# Minibinder mutations against an SRPBCC family protein

The target is an SRPBCC family protein from Bacteroidota, possibly a single domain of it.

Target sequence: MTEIKSNKSCITMPISEVYAYLSVPANYEVLMPSTVRSFIATDDSATLDIQGLGSVVLAITERNEPTNIVMLPQNKVPFKFDLQWHLKSLSENETEVQAVINAELNFMMKMMAEKLLTDFLNVQVHKLSGHLK

Starting binder: DEEEDLEEVLERYEDFFSPKGRRIFKLARRLFRRAKRNGRLNRAIMAAIRRILRRALAFIFGDGPGGDDEDVRERELEELEEEAEELLEEVEED

The predicted pose of the binder on its target:
């Protein structure tokens, strides 16, 4: 299992508010990079049409308030993975966030995709931090 | 084992690529299979296959040359396809 982590970022907001924001799939639309051509959300899932990759349906399957959210693909994907958000309260109004992908990748696929996935996660964290300032 | 890992990628990860990227992926898979069958699967051919796949994957994620310019992206994909076809001809000689 390959673990891919974003940079950690600090948001000047209470952990409960950051968690609540990330608990709503519709809120992720403004975080998507330009390679996401289509975004449709339900209460628990988001359907992403990613340029070059096709469609992925991610659902929130674990809501470990206020520190952790786990998302899993609901449609057929070429490898087993999850996407997680980890939140840590640094102070009353400061929350540390990190996004993580855990994926079953062989060594060669890891070498080809690791930087690309890391860059994707860093964009997500960067956009989140900028949006919630 | 690089060969075993590459074979797994080529047999399992096709759906990870877009329809255009899948065309290049299939050429890379054919190149692998033909080179293996013909006794020409060497480090240079394996490196070429990895390079072609990495470039196709990077293009999909927007890290390739030209960024959002569709014409540049299309030309990059055509170059990758042409490279794969040239290698196929090379491994089929004799």
């Amino acid at each position: 299992m390959t673990e891919i982590k974003s940079n950690k970022s600090c948001i000047t907001m209470p952990i409960s508010e950051v968690y609540a924001y990330l608990s709503v799939p519709a809120n992720y639309e403004v975080l998507m990079p330009s390679t996401v051509r289509s975004f449709i959300a339900t209460d628990d899932s988001a359907t992403l049409d990613i340029q070059g990759l096709g469609s992925v349906v991610l659902a929130i399957t674990e809501r470990n308030e206020p520190t952790n959210i786990v998302m899993l693909p609901q449609n057929k994907v070429p490898f087993k993975f999850d996407l997680q958000w980890h939140l840590k309260s640094l102070s009353e109004n400061e929350t540390e966030v990190q996004a993580v992908i855990n994926a079953e990748l062989n060594f060669m696929m890891k070498m080809m995709a690791e930087k690309l996935l890391t860059d994707f996660l860093n964009v997500q964290v960067h956009k989140l931090s900028g949006h919630l300032k | 084992d690089e060969e075993e890992d590459l074979e797994e990628v080529l047999e399992r990860y096709e759906d990870f690529f877009s329809p255009k990227g899948r065309r290049i992926f299939k050429l890379a898979r054919r190149l692998f299979r033909r080179a293996k069958r013909n006794g020409r699967l060497n480090r240079a051919i394996m490196a070429a296959i990895r390079r072609i796949l990495r470039r196709a994957l990077a293009f999909i994620f927007g890290d390739g040359p030209g960024g959002d310019d569709e014409d540049v992206r299309e030309r990059e994909l055509e170059e990758l396809e042409e490279e794969a076809e040239e290698l196929l001809e090379e491994v089929e000689e004799d």

All structures and binding effects here come from computation, and none from measurement.

## Mutant 1

The starting binder, our first parent, receives p.Leu6Phe, p.Glu8Tyr, p.Val9Asp and p.Arg73Gln. In helix 1, Leu6 touches target Met108, Glu8 hydrogen-bonds to target Asn106, and Val9 meets target Met108, Met109 and Met112. Arg73, in helix 4, lies near the like-charged target Arg37.

Under these mutations, predicted affinity moves downward. No reliable bound structure emerges, though burying aspartate among methionines is a plausible cost.

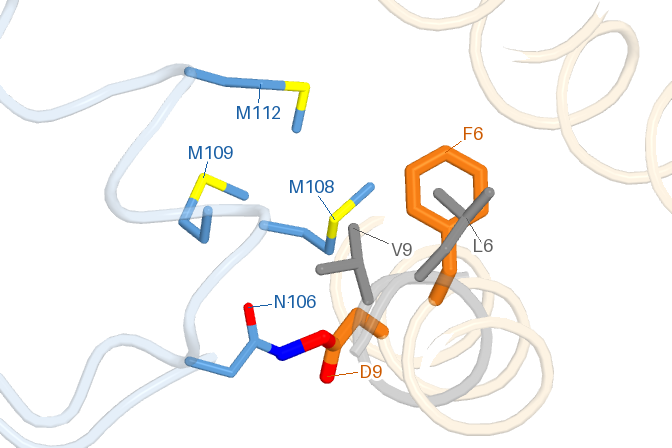
Mutations p.Val9Asp and p.Leu6Phe near target Asn106, Met108, Met109 and Met112, with old side chains gray, new ones orange and target residues blue. The close-ups each come from a single predicted structure, whose polar contacts are dashed; a bond that most other predictions lack is treated as absent in the text.

## Mutant 2

Here p.Asp15Glu lengthens a helix 1 residue that grazes target Leu53, and p.Arg50Ala shortens a helix 3 residue resting on target Met108.

Given both, the mutant is expected to equal the parent, which stays. Glu15 forms a salt bridge with target Lys76, while Ala50 hardly reaches the target. Gain and loss may cancel.

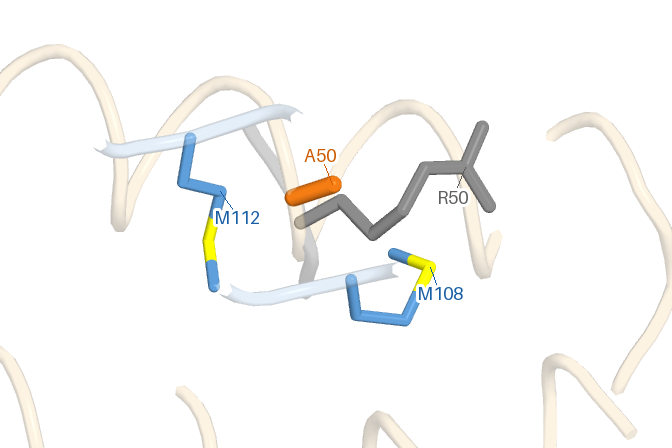
Mutation p.Arg50Ala with target Met108 and Met112.

## Mutant 3

This mutant combines p.Glu8Ile, p.Tyr13Leu, p.Arg54Gln and p.Leu57Phe. Glu8 bonds to target Asn106, and Tyr13 lies against target Phe79 and Met109. In helix 3, Arg54 touches target Met112, and Leu57 target Met109 and Met112.

Predicted binding is worse than the parent's. The placement is too uncertain to show which change matters.

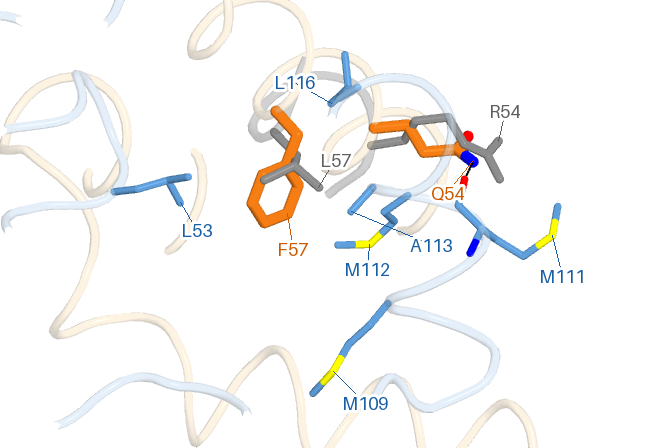
Mutations p.Leu57Phe and p.Arg54Gln with target Met109, Met112, Ala113 and Leu116.

## Mutant 4

With p.Leu53Phe and p.Arg73Lys, we change a helix 3 leucine that brushes target Met112 and the arginine near target Arg37.

The binder is predicted to be looser than the parent, and its position is unresolved. A ring at binder position 53 may crowd the helix, while lysine retains the like charge.

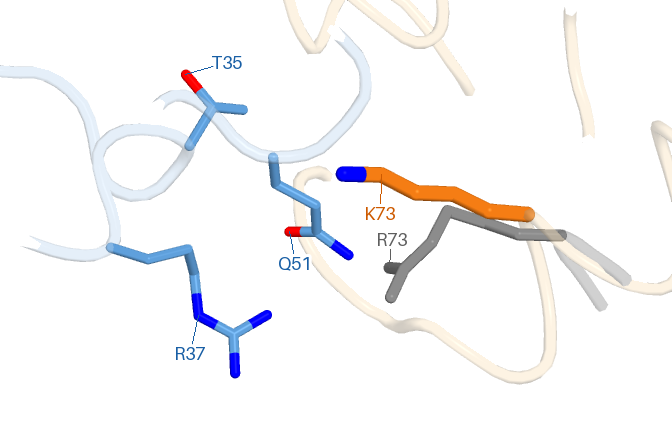
Mutation p.Arg73Lys with target Thr35, Arg37 and Gln51.

## Mutant 5

The mutation p.Glu8Asn alters the partner of target Asn106, and p.Phe16Val removes a helix 1 ring touching target Leu53, Pro78, Phe79 and Met109.

This mutant is modelled to bind worse, without a dependable complex. Valine probably cannot cover the surface that the ring spans.

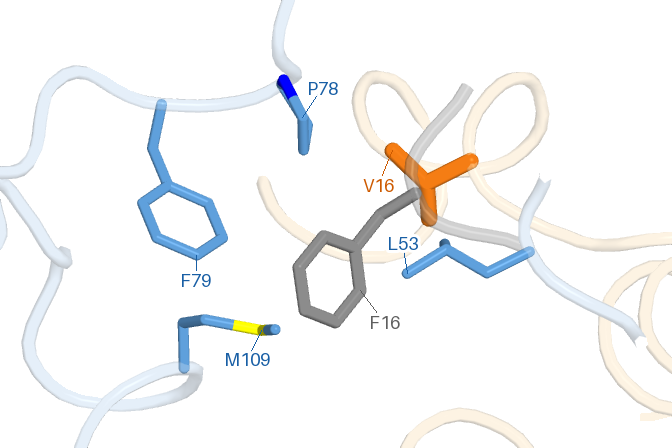
Mutation p.Phe16Val with target Leu53, Pro78, Phe79 and Met109.

## Mutant 6

Both p.Leu6Trp and p.Arg50Leu replace residues that rest on target Met108.

Under this pair, computed affinity falls. The binder finds no convincing placement, so no contacts explain the result, but greater hydrophobicity alone seems insufficient here.

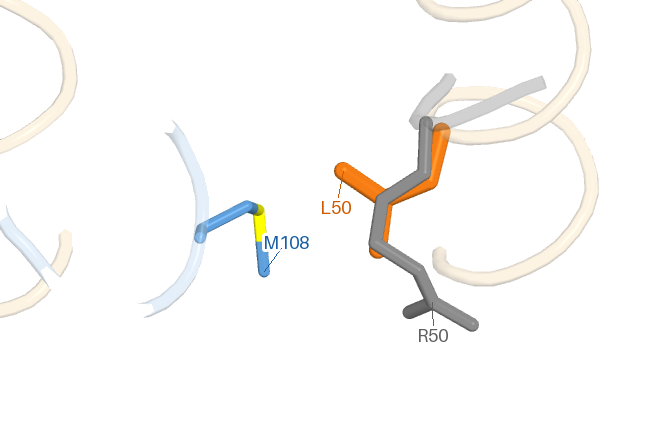
Mutation p.Arg50Leu near target Met108, with the mutant laid onto the earlier design's pose.

## Mutant 7

The mutations are p.Gly21Tyr, p.Leu31Ala, p.Arg54His and p.Phe61Leu. Gly21 and Leu31, in helix 2, have no stable target contact. In helix 3, Arg54 touches target Met112, and Phe61 target Leu116 and Leu117.

Given these, the mutant is expected to surpass the parent, and it takes over. Tyr21 covers target Gly52. His54 hydrogen-bonds to the backbone of target Met112 and reaches Leu116. Leu61 keeps the ring's partners, and Ala31 stays uninvolved. The added contacts probably help, though none is tested alone.

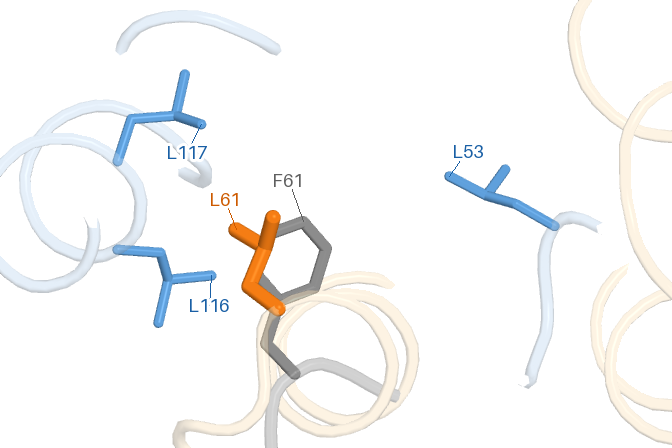
Mutation p.Phe61Leu with target Leu53, Leu116 and Leu117.

## Mutant 8

At the chain's ends, p.Glu2Met replaces a residue against target Met108, and p.Asp94Ala one with no lasting target contact.

Predicted binding is better than the parent's, and both mutations carry forward. Met2 still meets target Met108, and Ala94 remains off the interface. A nonpolar chain likely suits that methionine better than a carboxylate does.

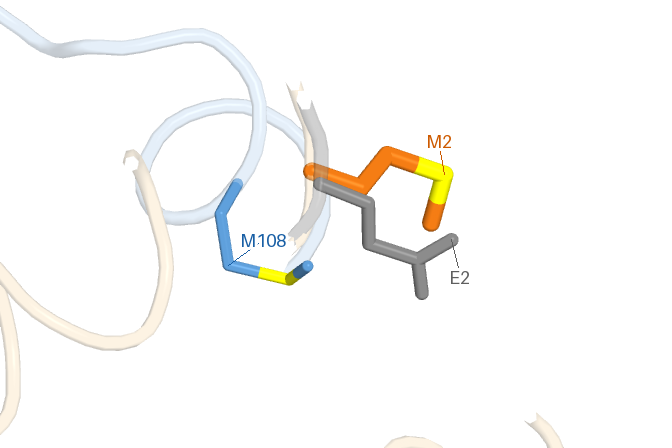
Mutation p.Glu2Met with target Met108.

## Mutant 9

In helix 3 come p.Ala58Val and p.Ile60Asn. Ala58 sits against target Leu116. Ile60 touches target Gly52 and Leu53, and its backbone bonds to target Thr35.

The binder is predicted to be far looser than the parent. Val58 now skims target Gly52 and Asn60 target Leu116, an exchange suggesting a shifted binder. Valine may crowd a tight spot, and asparagine is a poor match for leucine.

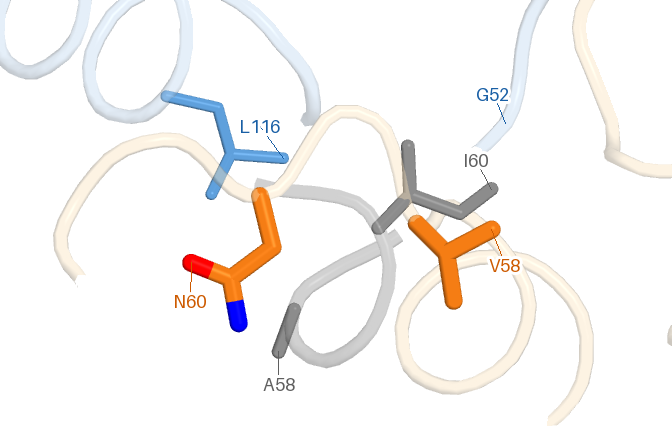
Mutations p.Ile60Asn and p.Ala58Val with target Gly52 and Leu116, the old binder laid onto the new pose.

## Mutant 10

Helix 1 receives p.Arg12Ile and p.Tyr13Phe. Arg12 hydrogen-bonds to the backbone of target Pro78, and Tyr13 touches target Pro78, Phe79 and Met109.

This mutant is modelled to bind better and becomes the parent. Ile12 lies on target Pro78, Phe13 keeps target Met109, and binder Leu57 gains target Ala113 and Leu116. Shedding polar groups beside an oily patch may outweigh the lost bond.

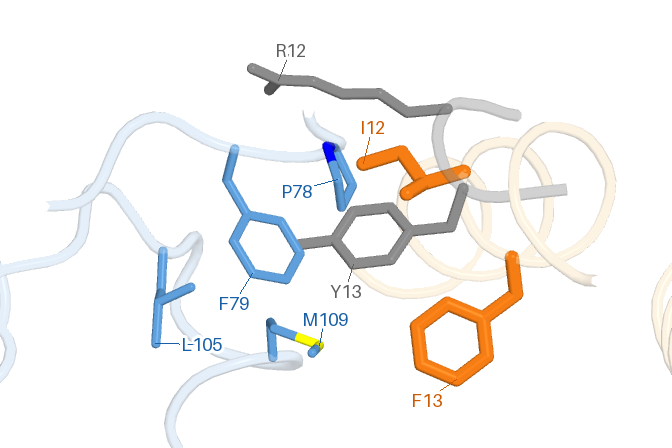
Mutations p.Tyr13Phe and p.Arg12Ile with target Pro78, Phe79, Leu105 and Met109.

## Mutant 11

This mutant pairs p.Arg50Ala with p.Ile60Phe. Arg50 now lies along target Met108 and Met112, while Ile60 contacts target Thr35, Gly52 and Leu53.

Under these mutations, predicted affinity drops. Phe60 meets target Ile50 and Leu53, but Ala50 scarcely reaches the methionines. Binder Asp68 and Arg73 also lose hydrogen bonds to target Ser34 and Gln51, respectively. The losses may outweigh the ring's new contact.

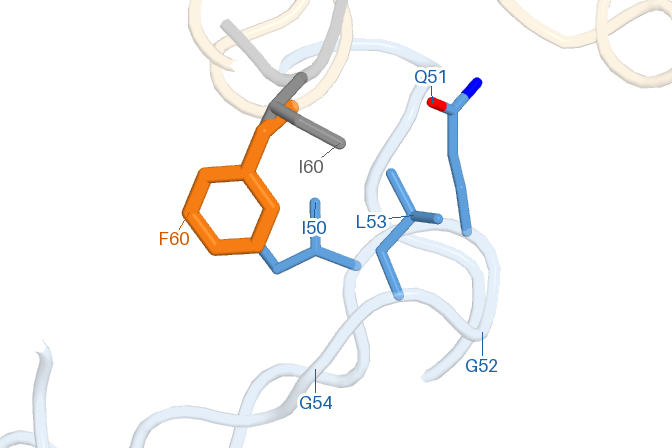
Mutation p.Ile60Phe with target Ile50, Gln51, Gly52 and Leu53.

## Mutant 12

Here p.Leu6Trp enlarges a neighbor of target Met108, and p.Asp68Tyr replaces a loop residue hydrogen-bonded to target Ser34.

Given both, the mutant is expected to fall far short of the parent. Trp6 reaches target Met108 and Met112, apparently displacing binder Arg50 from them. Tyr68 only grazes target Ser34, and losing that bond may add to the cost.

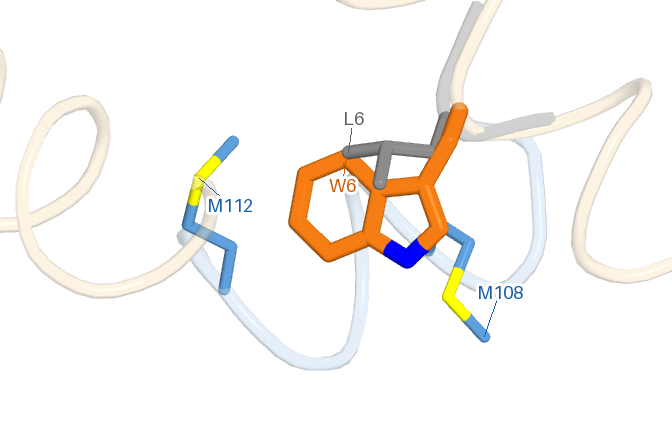
Mutation p.Leu6Trp with target Met108 and Met112.

## Mutant 13

The mutations p.Arg50His and p.Leu61Asp change helix 3, where Arg50 touches target Met108 and Met112, and Leu61 target Leu116 and Leu117.

Predicted binding is worse than the parent's. His50 keeps only target Met112. Asp61 forms a salt bridge with target Lys115, but loses target Leu117 and approaches target Asp119. Repulsion and poorer packing probably exceed the bridge's worth.

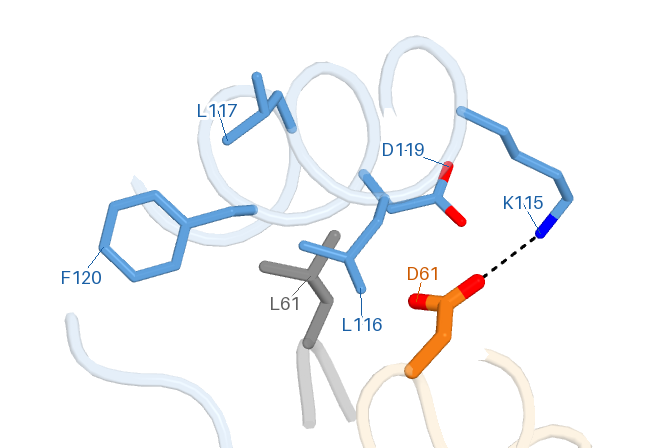
Mutation p.Leu61Asp with target Lys115, Leu116, Leu117, Asp119 and Phe120.

## Mutant 14

Next are p.Leu53Tyr and p.Asp68Glu. Binder Leu53 rests on target Met112, and Asp68 bonds to target Ser34.

The binder is predicted to be much looser than the parent, with no trustworthy placement. A ring may again fit poorly at position 53, or glutamate may overshoot the serine.

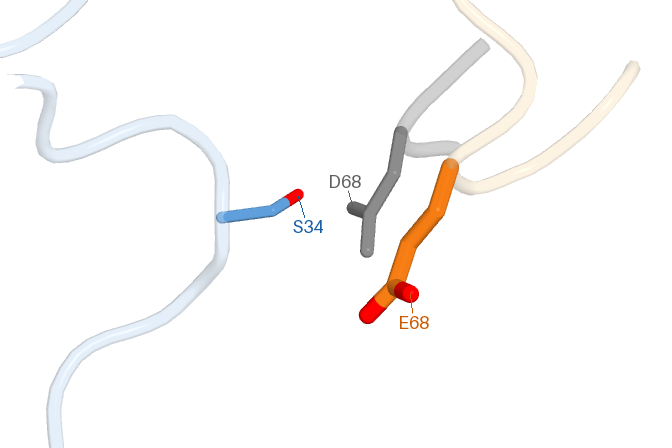
Mutation p.Asp68Glu with target Ser34.

## Mutant 15

The mutation p.Ala47Met changes a helix 3 residue with no steady partner on the target, and p.Asp63Leu a loop residue near the like-charged target Asp119.

This mutant is modelled to bind better and is the new parent. Met47 stays off the interface, whereas Leu63 settles against target Leu116, Asp119 and Phe120. Trading repulsion for nonpolar packing is the likeliest explanation.

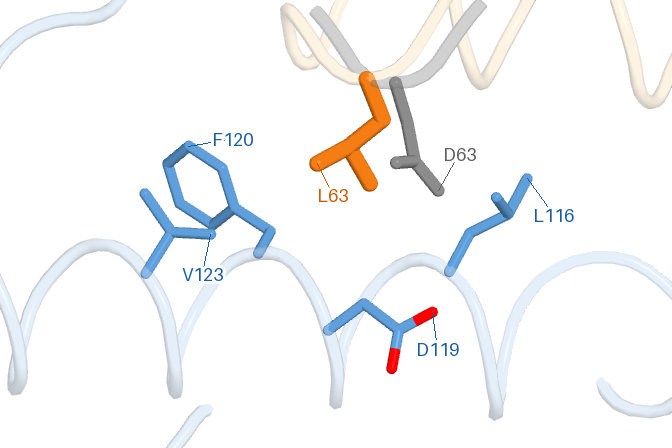
Mutation p.Asp63Leu with target Leu116, Asp119, Phe120 and Val123.

## Mutant 16

This mutant carries p.Ile12Phe, p.Leu53Ala, p.Asp68Ser and p.Arg73Thr. Ile12 touches target Pro78, and binder Leu53 target Met112. Asp68 and Arg73 both hydrogen-bond to target Ser34, and Arg73 also to target Gln51, despite the nearby target Arg37.

Under these mutations, computed affinity falls sharply. Phe12 and Ala53 keep their partners, but Ser68 and Thr73 abandon theirs. Losing this polar network probably matters, even though binder Asp69 gains a salt bridge with target Lys127.

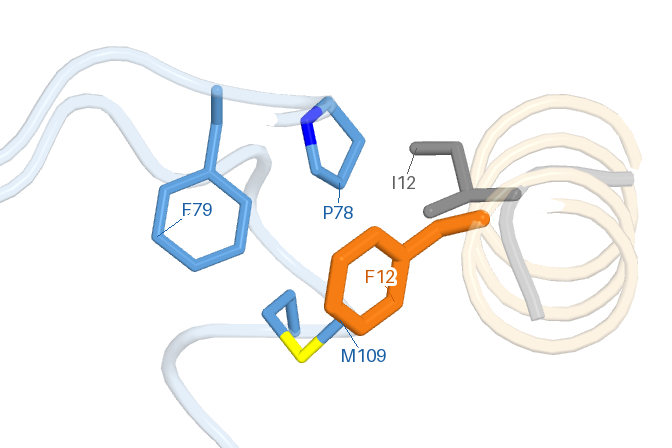
Mutation p.Ile12Phe with target Pro78, Phe79 and Met109.

## Mutant 17

The pair p.Arg50Ala and p.Ile60Phe returns on the current parent, where Arg50 touches target Met108, and Ile60 target Thr35 and Leu53.

Given both, the mutant is expected to fall short of the parent. Phe60 again reaches target Ile50, Ala50 makes little contact, and binder His54 trades packing on target Met112 for a bond to its backbone. Thinner cover over the methionines may be responsible.

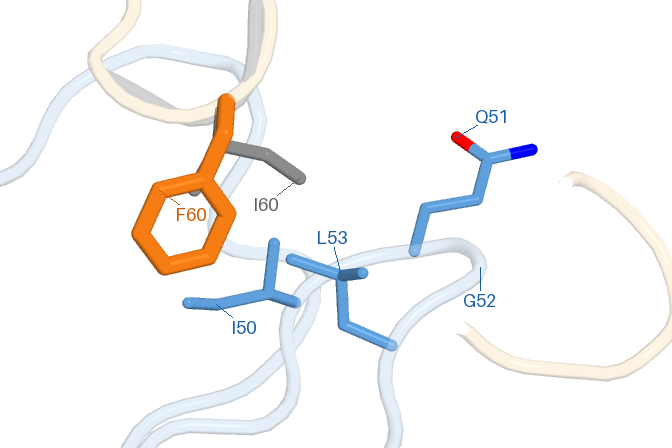
Mutation p.Ile60Phe with target Ile50, Gln51, Gly52 and Leu53.

## Mutant 18

Now p.Ile60Phe accompanies p.Pro19Gly. Ile60 contacts target Thr35 and Leu53, while Pro19, in the loop after helix 1, has no stable target contact.

Predicted binding is better than the parent's, and both mutations are kept. Phe60 lies against target Ile50 and Leu53. Gly19 gains no partner, but binder Ile12 and Phe13 reach target Phe79, perhaps because the loop is freer. The contrast with mutant 17 suggests that keeping Arg50, adding Gly19, or both make the difference.

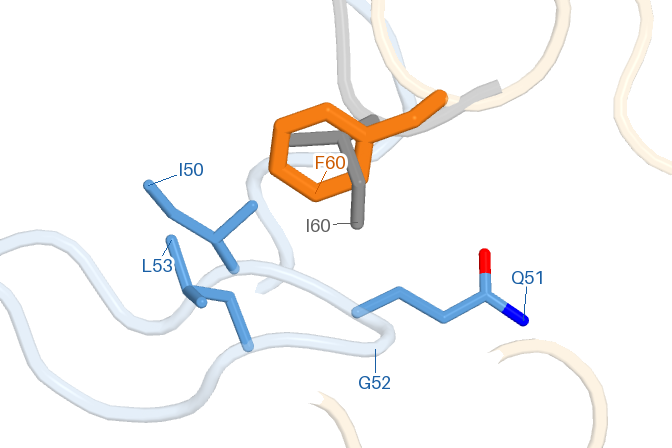
Mutation p.Ile60Phe with target Ile50, Gln51, Gly52 and Leu53.

## What the predictions favor

Mutant 18 is the best design overall, predicted to bind far better than the starting binder through a confidently modelled interface.

Final binder: DMEEDLEEVLEIFEDFFSGKYRRIFKLARRAFRRAKRNGRLNRAIMMAIRRILHRALAFFLGLGPGGDDEDVRERELEELEEEAEELLEEVEEA

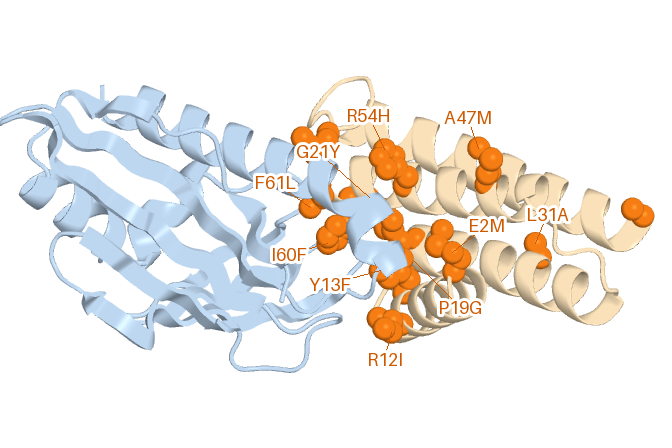
The final complex, with the target pale blue, the binder pale orange and side chains that differ from the start as orange spheres.

Because mutations come in groups, preferences at single positions remain inferences. The predictions favor nonpolar cover for the target helix from Phe107 to Phe120. Binder Met2, Leu6, Val9 and Phe13 meet its methionines, supported by the long chain of Arg50 and by Leu53 and His54. Further along, binder Leu57, a small Ala58, Leu61 and Leu63 surround target Leu116.

The target's Lys76 to Phe79 loop suits binder Ile12, Phe13 and Phe16, and its Ile50 to Leu53 stretch accepts the rings of binder Phe17, Tyr21 and Phe60. Polar groups belong at the edges: binder Asp5 and Glu8 at target Asn106, Ser18 at the backbone of target Gly52, and Asp68 and Arg73 at target Ser34.

The predictions argue against carboxylates among the target's methionines or near its Asp119, and against rings at binder positions 6 and 53. They also discourage shrinking binder Phe16 or Arg50, and replacing Asp68 or Arg73.